The target is a CinA C-terminal domain-containing protein from Dikarya.

Target sequence: MAESQFPPSSLRPLLQEVATLLKERKETVSVAETAAGGLISAVLLSVPGASTYYRGGLTVYTLPSRVAFAGWTPEAINTYTGPTTDIVAGLAEHTRSTLQSTYTVSESGTAGPGGGTTPNRVPGTVFVAVAAPDGKTYTRQVDTGLGEDREGNMVAFAGEALKLLRDVLKGVAKL

Starting binder: SLNMTRAELIEEAKKYSPEVAAKLIAALEGPNGDTAVWYFQTYLDLHERAGMPFTDAAAEKMLEQLEDFLNDRI

None of these binders was made or tested, so every structure and every effect on binding described here is a prediction.

## Round 1: Q65F

Q65, in the binder's fourth helix, lay against the target's L63 and hydrogen-bonded to the backbone of its I77. Changing it to phenylalanine was predicted to be severely damaging, and the binder could no longer be placed reliably on the target. A phenyl ring is bulkier than an amide and cannot make that hydrogen bond, and either difference may have mattered. Q65 stayed.

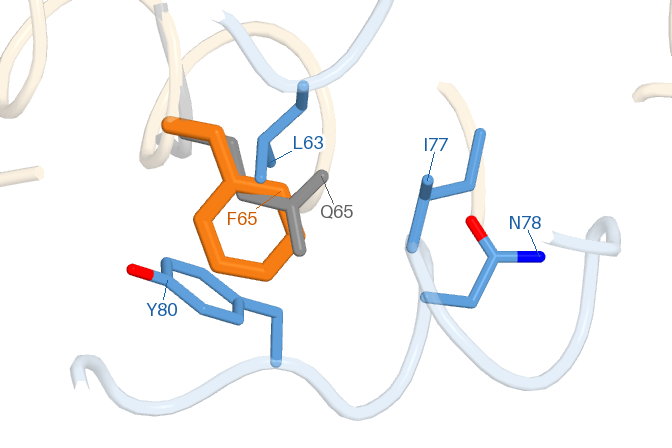
Q65F beside target L63, I77, N78 and Y80, with the old side chain in gray, the new one in orange and the target's residues in blue. Only one of the repeated predictions is pictured each time, with dashes for its possible hydrogen bonds; only those that persist from model to model count as bonds in the text.

## Round 2: Y39M

Y39, in the binder's third helix, rested on the target's P64. With methionine there, computed binding stayed about level. M39 made no lasting contact with the target, but the binder's Y43 and L46 now reached P64, while L46 slipped off the target's T73 and P74. The neighbors seem to have covered for the missing ring, and the change was not kept.

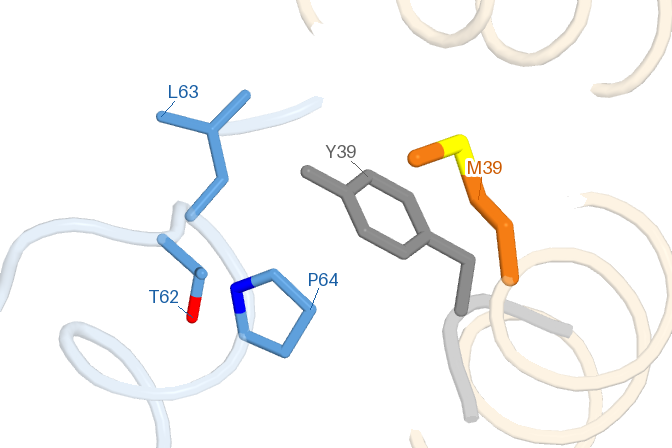
Y39M with target T62, L63 and P64.

## Round 3: L46T

Further along the third helix, L46 touched the target's V67, T73 and P74. A change to the smaller, more polar threonine was predicted to be tolerated. T46 gave up T73 but still met V67 and P74, perhaps because its methyl group preserved enough nonpolar contact. With nothing gained, leucine remained.

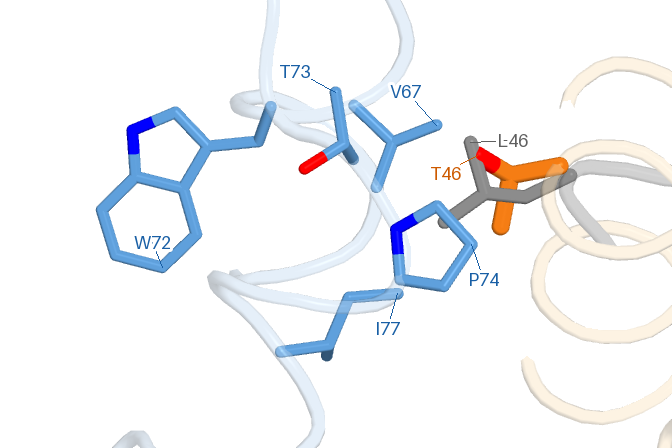
L46T among target V67, W72, T73, P74 and I77.

## Round 4: K61M

The binder's K61, in the fourth helix, leaned on the target's N78 and was changed to methionine. This was computed to be unfavorable, and it was set aside. The variant had no dependable modelled position on the target. Methionine is long and flexible like lysine but has a nonpolar end, which may be a poor match for the surface around an asparagine.

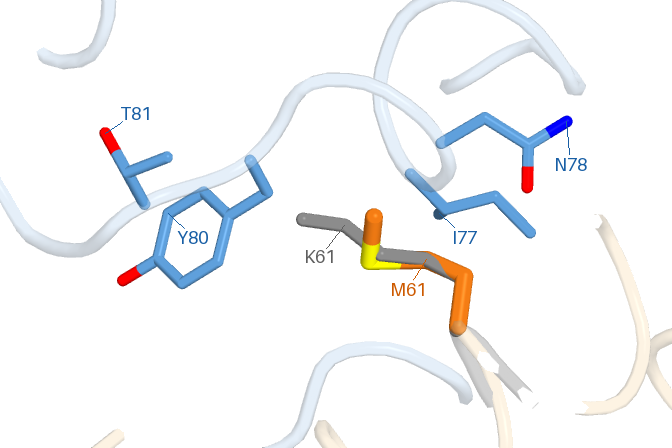
K61M near target I77, N78, Y80 and T81.

## Round 5: F69L

F69, late in the binder's fourth helix, sat against the target's Y61 and T62. Swapping it for leucine left the modelled interface about as good as before. L69 touched both of the same residues, suggesting that this contact did not require an aromatic ring. The starting sequence was still the best design so far.

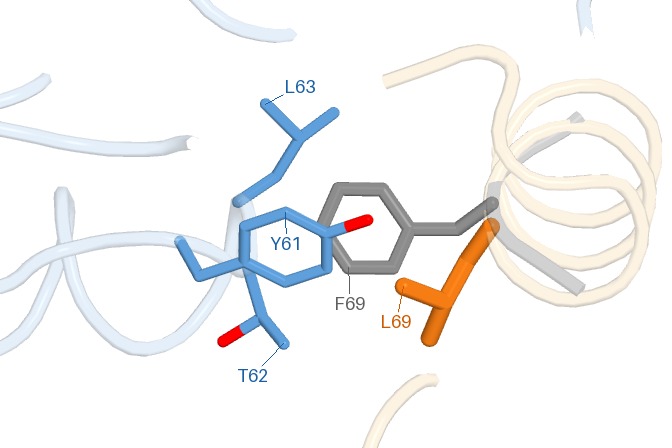
F69L next to target Y61, T62 and L63.

## Round 6: D72E

In the binder's C-terminal tail, D72 touched the target's G114 and formed a salt bridge with its R150. Lengthening it to glutamate was expected neither to help nor to hurt. E72 kept both interactions, probably because it offered the same charge and the tail could absorb an extra methylene group. The change was not adopted.

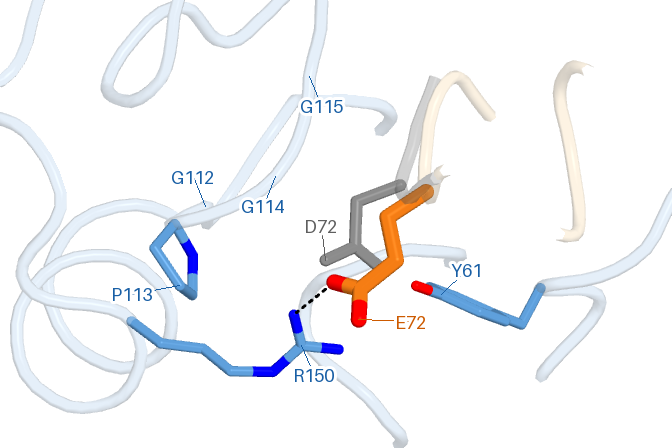
D72E with target Y61, G114, G115 and R150.

## Round 7: Y39L

The binder's Y39, which lay on the target's P64, was this time changed to leucine. Computed binding hardly moved, and tyrosine was retained. L39 only grazed P64, while the binder's Y43 and L46 again took up contact with it, and T42 let go of the target's V67. As with methionine, the helix appeared to find a different but comparable fit.

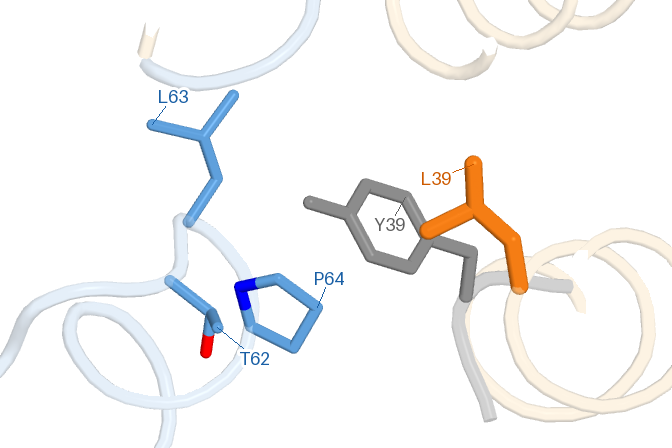
Y39L alongside target T62, L63 and P64.

## Round 8: R49E

R49, near the end of the binder's third helix, just brushed the target's V67. Reversing its charge with glutamate was expected to hurt, so arginine stayed. The prediction gave no trustworthy arrangement of the complex. So faint a contact does not explain the loss, though the arginine may have mattered to the binder's own structure or its balance of charge.

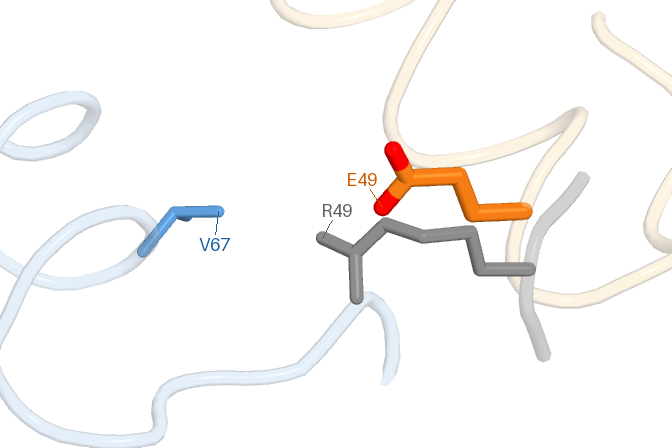
R49E and target V67.

## Round 9: I74P

The binder's last residue, I74, touched the target's Y61 and hydrogen-bonded through its backbone to the target's Y80. When it became proline, the modelled interface improved, making this the best design so far.

The new proline lay against the target's P83 and T110, and its backbone bonded to the target's R121. Meanwhile the binder's R73 lost its own backbone bond to R121, and D72 lost its salt bridge with R150. Proline restricts the backbone, so a stiffer, repositioned tail may have been worth more than the interactions it gave up. I74P was carried forward.

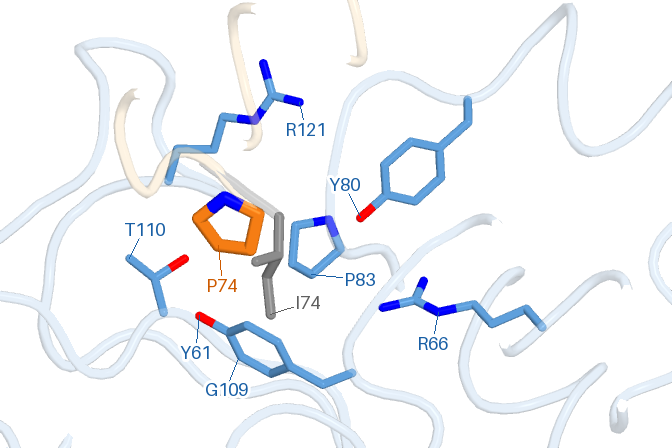
I74P with target Y61, Y80, P83, T110 and R121.

## Round 10: D72R

In the rearranged tail, the binder's D72 only skimmed the target's Y61, G114, G115 and R150. With arginine in its place, computed binding went down. R72 put a positive charge close to the target's R121, the binder's R73 left G115, and the terminal proline came away from P83 and T110. Repulsion is a likely cause, and it fits the earlier tolerance of glutamate here. Aspartate was kept.

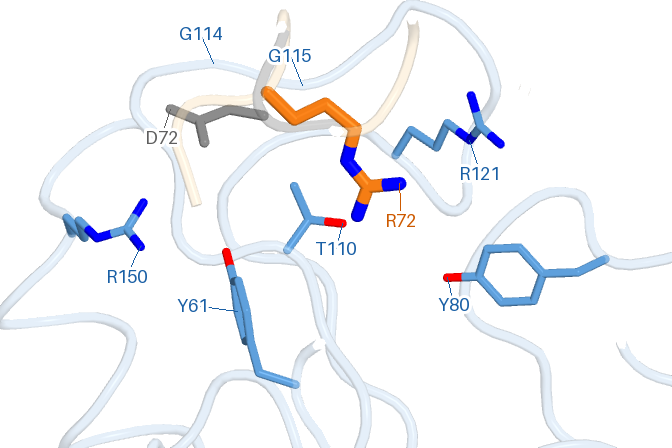
D72R near target Y61, G114, G115, R121 and R150.

## Round 11: A50L

A50, at the end of the binder's third helix, sat against the target's P74. Enlarging it to leucine made the modelled interface deteriorate sharply, and the change was discarded. No convincing bound position emerged. An alanine that already touches its partner may have little room to grow, so leucine plausibly pushed the helix away from the target.

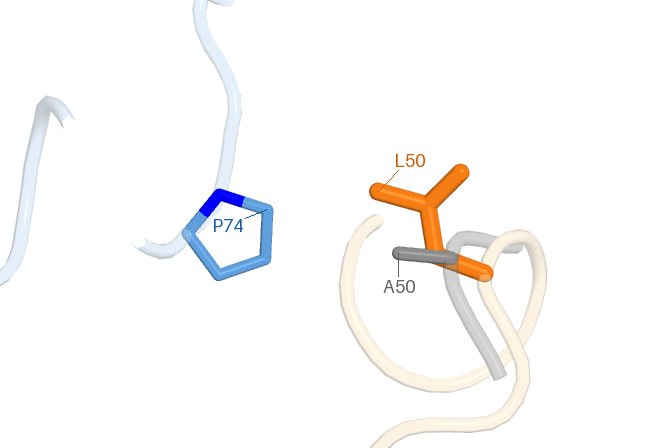
A50L beside target P74.

## Round 12: H47E

The binder's H47, also in the third helix, touched the target's P74 and hydrogen-bonded to its N78. Glutamate here was computed to be strongly unfavorable. E47 held no stable contact with the target, and the binder's terminal proline lost P83 and its bond to R121, although D72 regained its salt bridge with R150. Histidine probably suited the spot by offering both a flat ring for the target's proline and a polar nitrogen for its asparagine. It stayed in place.

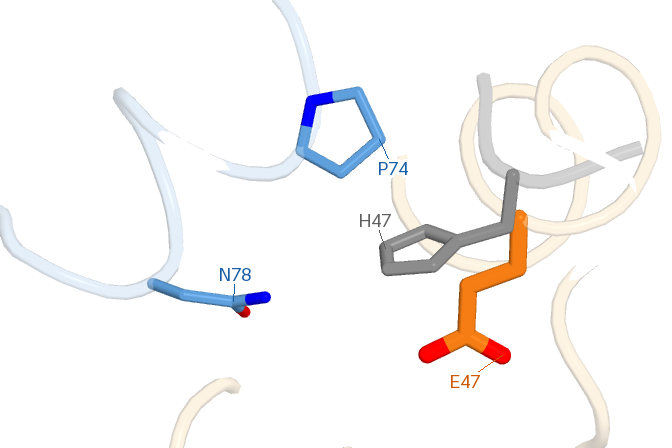
H47E with target P74 and N78.

## Round 13: K61Q

The binder's K61, still against the target's N78, was changed to glutamine. The swap was predicted to be tolerated but brought no advantage, and it was not kept. Q61 stayed on N78 and added a hydrogen bond to the backbone of the target's Y80, while the binder's terminal proline lost touch with P83. Together with the methionine result, this suggested that the position needed a polar end more than a positive charge.

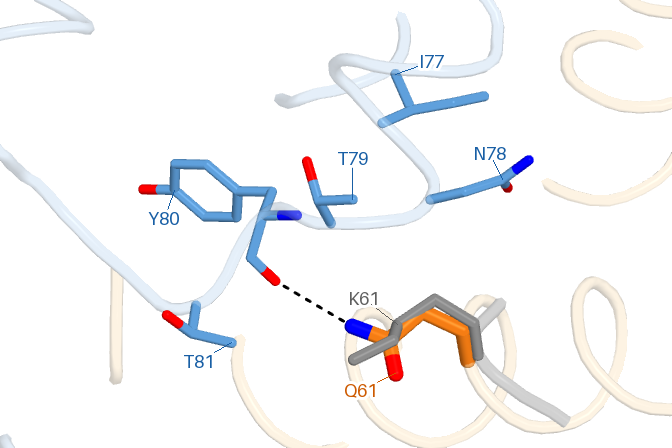
K61Q among target I77, N78, T79, Y80 and T81.

## Round 14: D68W

D68, in the binder's fourth helix, formed a salt bridge with the target's R121. Replacing it with tryptophan was predicted to be damaging. W68 still lay against R121, but the charge pairing was gone, and the binder's terminal proline no longer reached P83. Aromatic rings can sit well on arginine, yet here that was apparently a poor substitute for an opposite charge. The design kept D68.

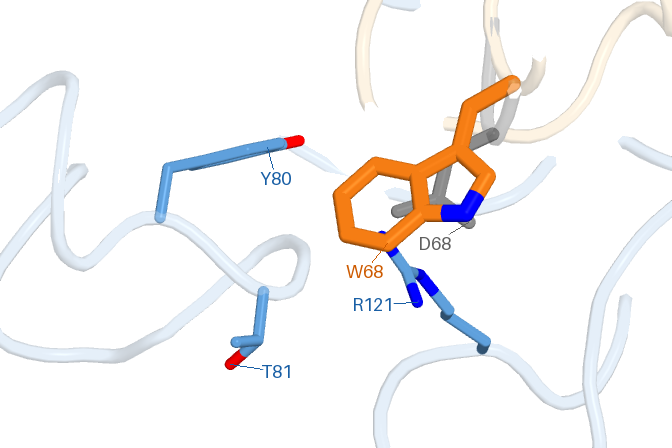
D68W with target Y80, T81 and R121.

## Round 15: M52E

M52, in the loop after the binder's third helix, touched the target's P74. A change to glutamate was computed to be favorable, and it joined I74P in the best design so far. E52 touched the same proline and gained no new partner, so the contacts do not explain the improvement. One possibility is that glutamate's carbon stem maintained the contact while its charged tip suited the surrounding water better than methionine did.

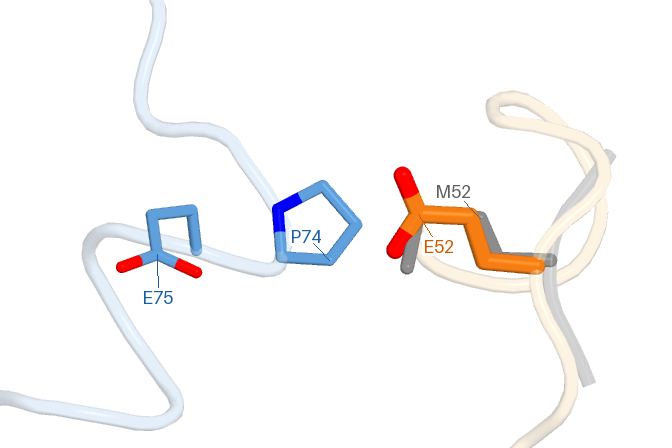
M52E near target P74 and E75.

## Round 16: F69H

The binder's F69, which lay against the target's Y61 and T62, was changed to histidine. Computed binding went up, and the change was carried forward with I74P and M52E.

H69 touched T62 but not Y61. The binder's terminal proline moved onto Y61, giving up P83, T110 and its bond to R121, and the binder's R73 came to rest against R121 despite their like charges. Leucine had kept hold of Y61 without any gain, so histidine may have helped by freeing that tyrosine for the tail, or by being more polar beside T62.

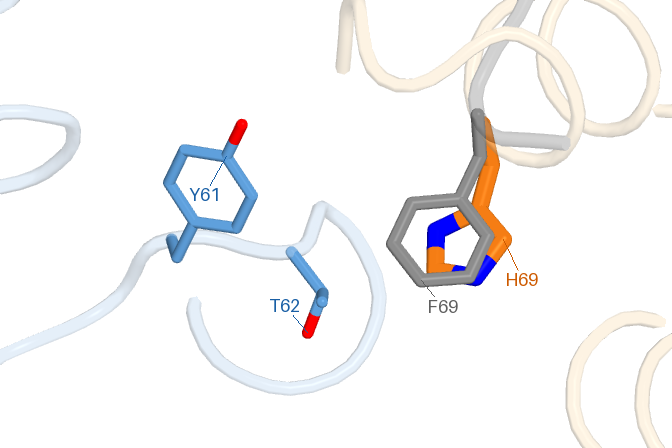
F69H next to target Y61 and T62.

## Round 17: L46I

The binder's L46 now touched the target's V67, T73, P74 and I77. Changing it to its isomer isoleucine was expected to hurt, and leucine was retained. I46 no longer reached I77. Further away, the binder's H69 left T62 and R73 left R121, while the terminal proline regained its bond to R121. Branching next to the backbone is an incomplete explanation, since threonine shares it and was tolerated in the starting design. Isoleucine's larger branch may have fitted less well in this later interface.

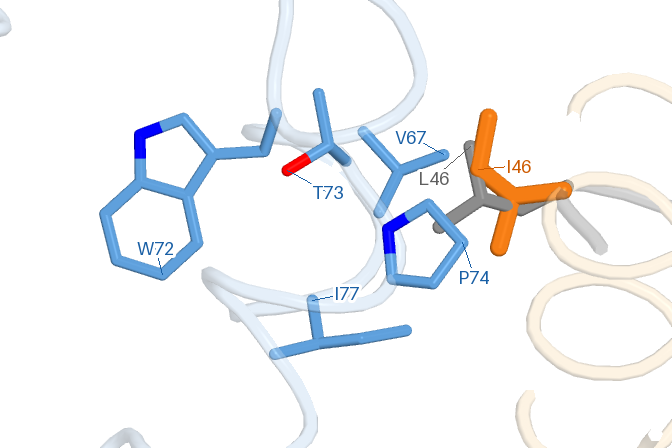
L46I among target V67, W72, T73, P74 and I77.

## The final design

The best design overall combined I74P, M52E and F69H. Its interface was modelled with confidence, and its predicted binding was far better than that of the starting design.

Final binder: SLNMTRAELIEEAKKYSPEVAAKLIAALEGPNGDTAVWYFQTYLDLHERAGEPFTDAAAEKMLEQLEDHLNDRP

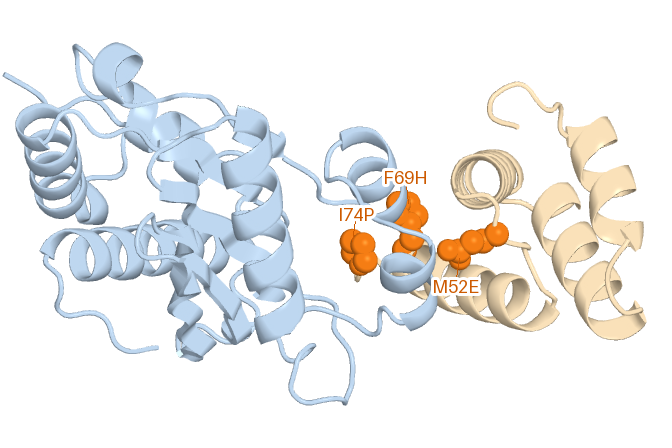
The whole final complex, with the target in pale blue, the binder in pale orange and the side chains that differ from the start as orange spheres.

## What this target wants

The predictions favored a close-fitting helix across the target's P64, V67, P74 and I77. The binder's W38, T42 and Y43 contributed to that surface but were never varied, and position 39 accepted methionine or leucine. Position 46 suited leucine and tolerated threonine, but not isoleucine. Against the target's P74, the predictions strongly preferred a small alanine over leucine at 50, and histidine, which also bonded to N78, over glutamate at 47.

Along the fourth helix they favored polar side chains: lysine or glutamine at 61 beside the target's N78, glutamine at 65 to bond with the backbone of I77 and Y80, and histidine at 69 against T62. The target's R121 and R150 were best met by acids at binder positions 68 and 72. Proline was favored at the binder's C terminus, although its contacts shifted from model to model, and so was glutamate at 52.

The changes to avoid, by these predictions, were hydrophobic replacements at 61, 65 and 68, extra bulk at 50, arginine at 72, and glutamate at 47 or 49.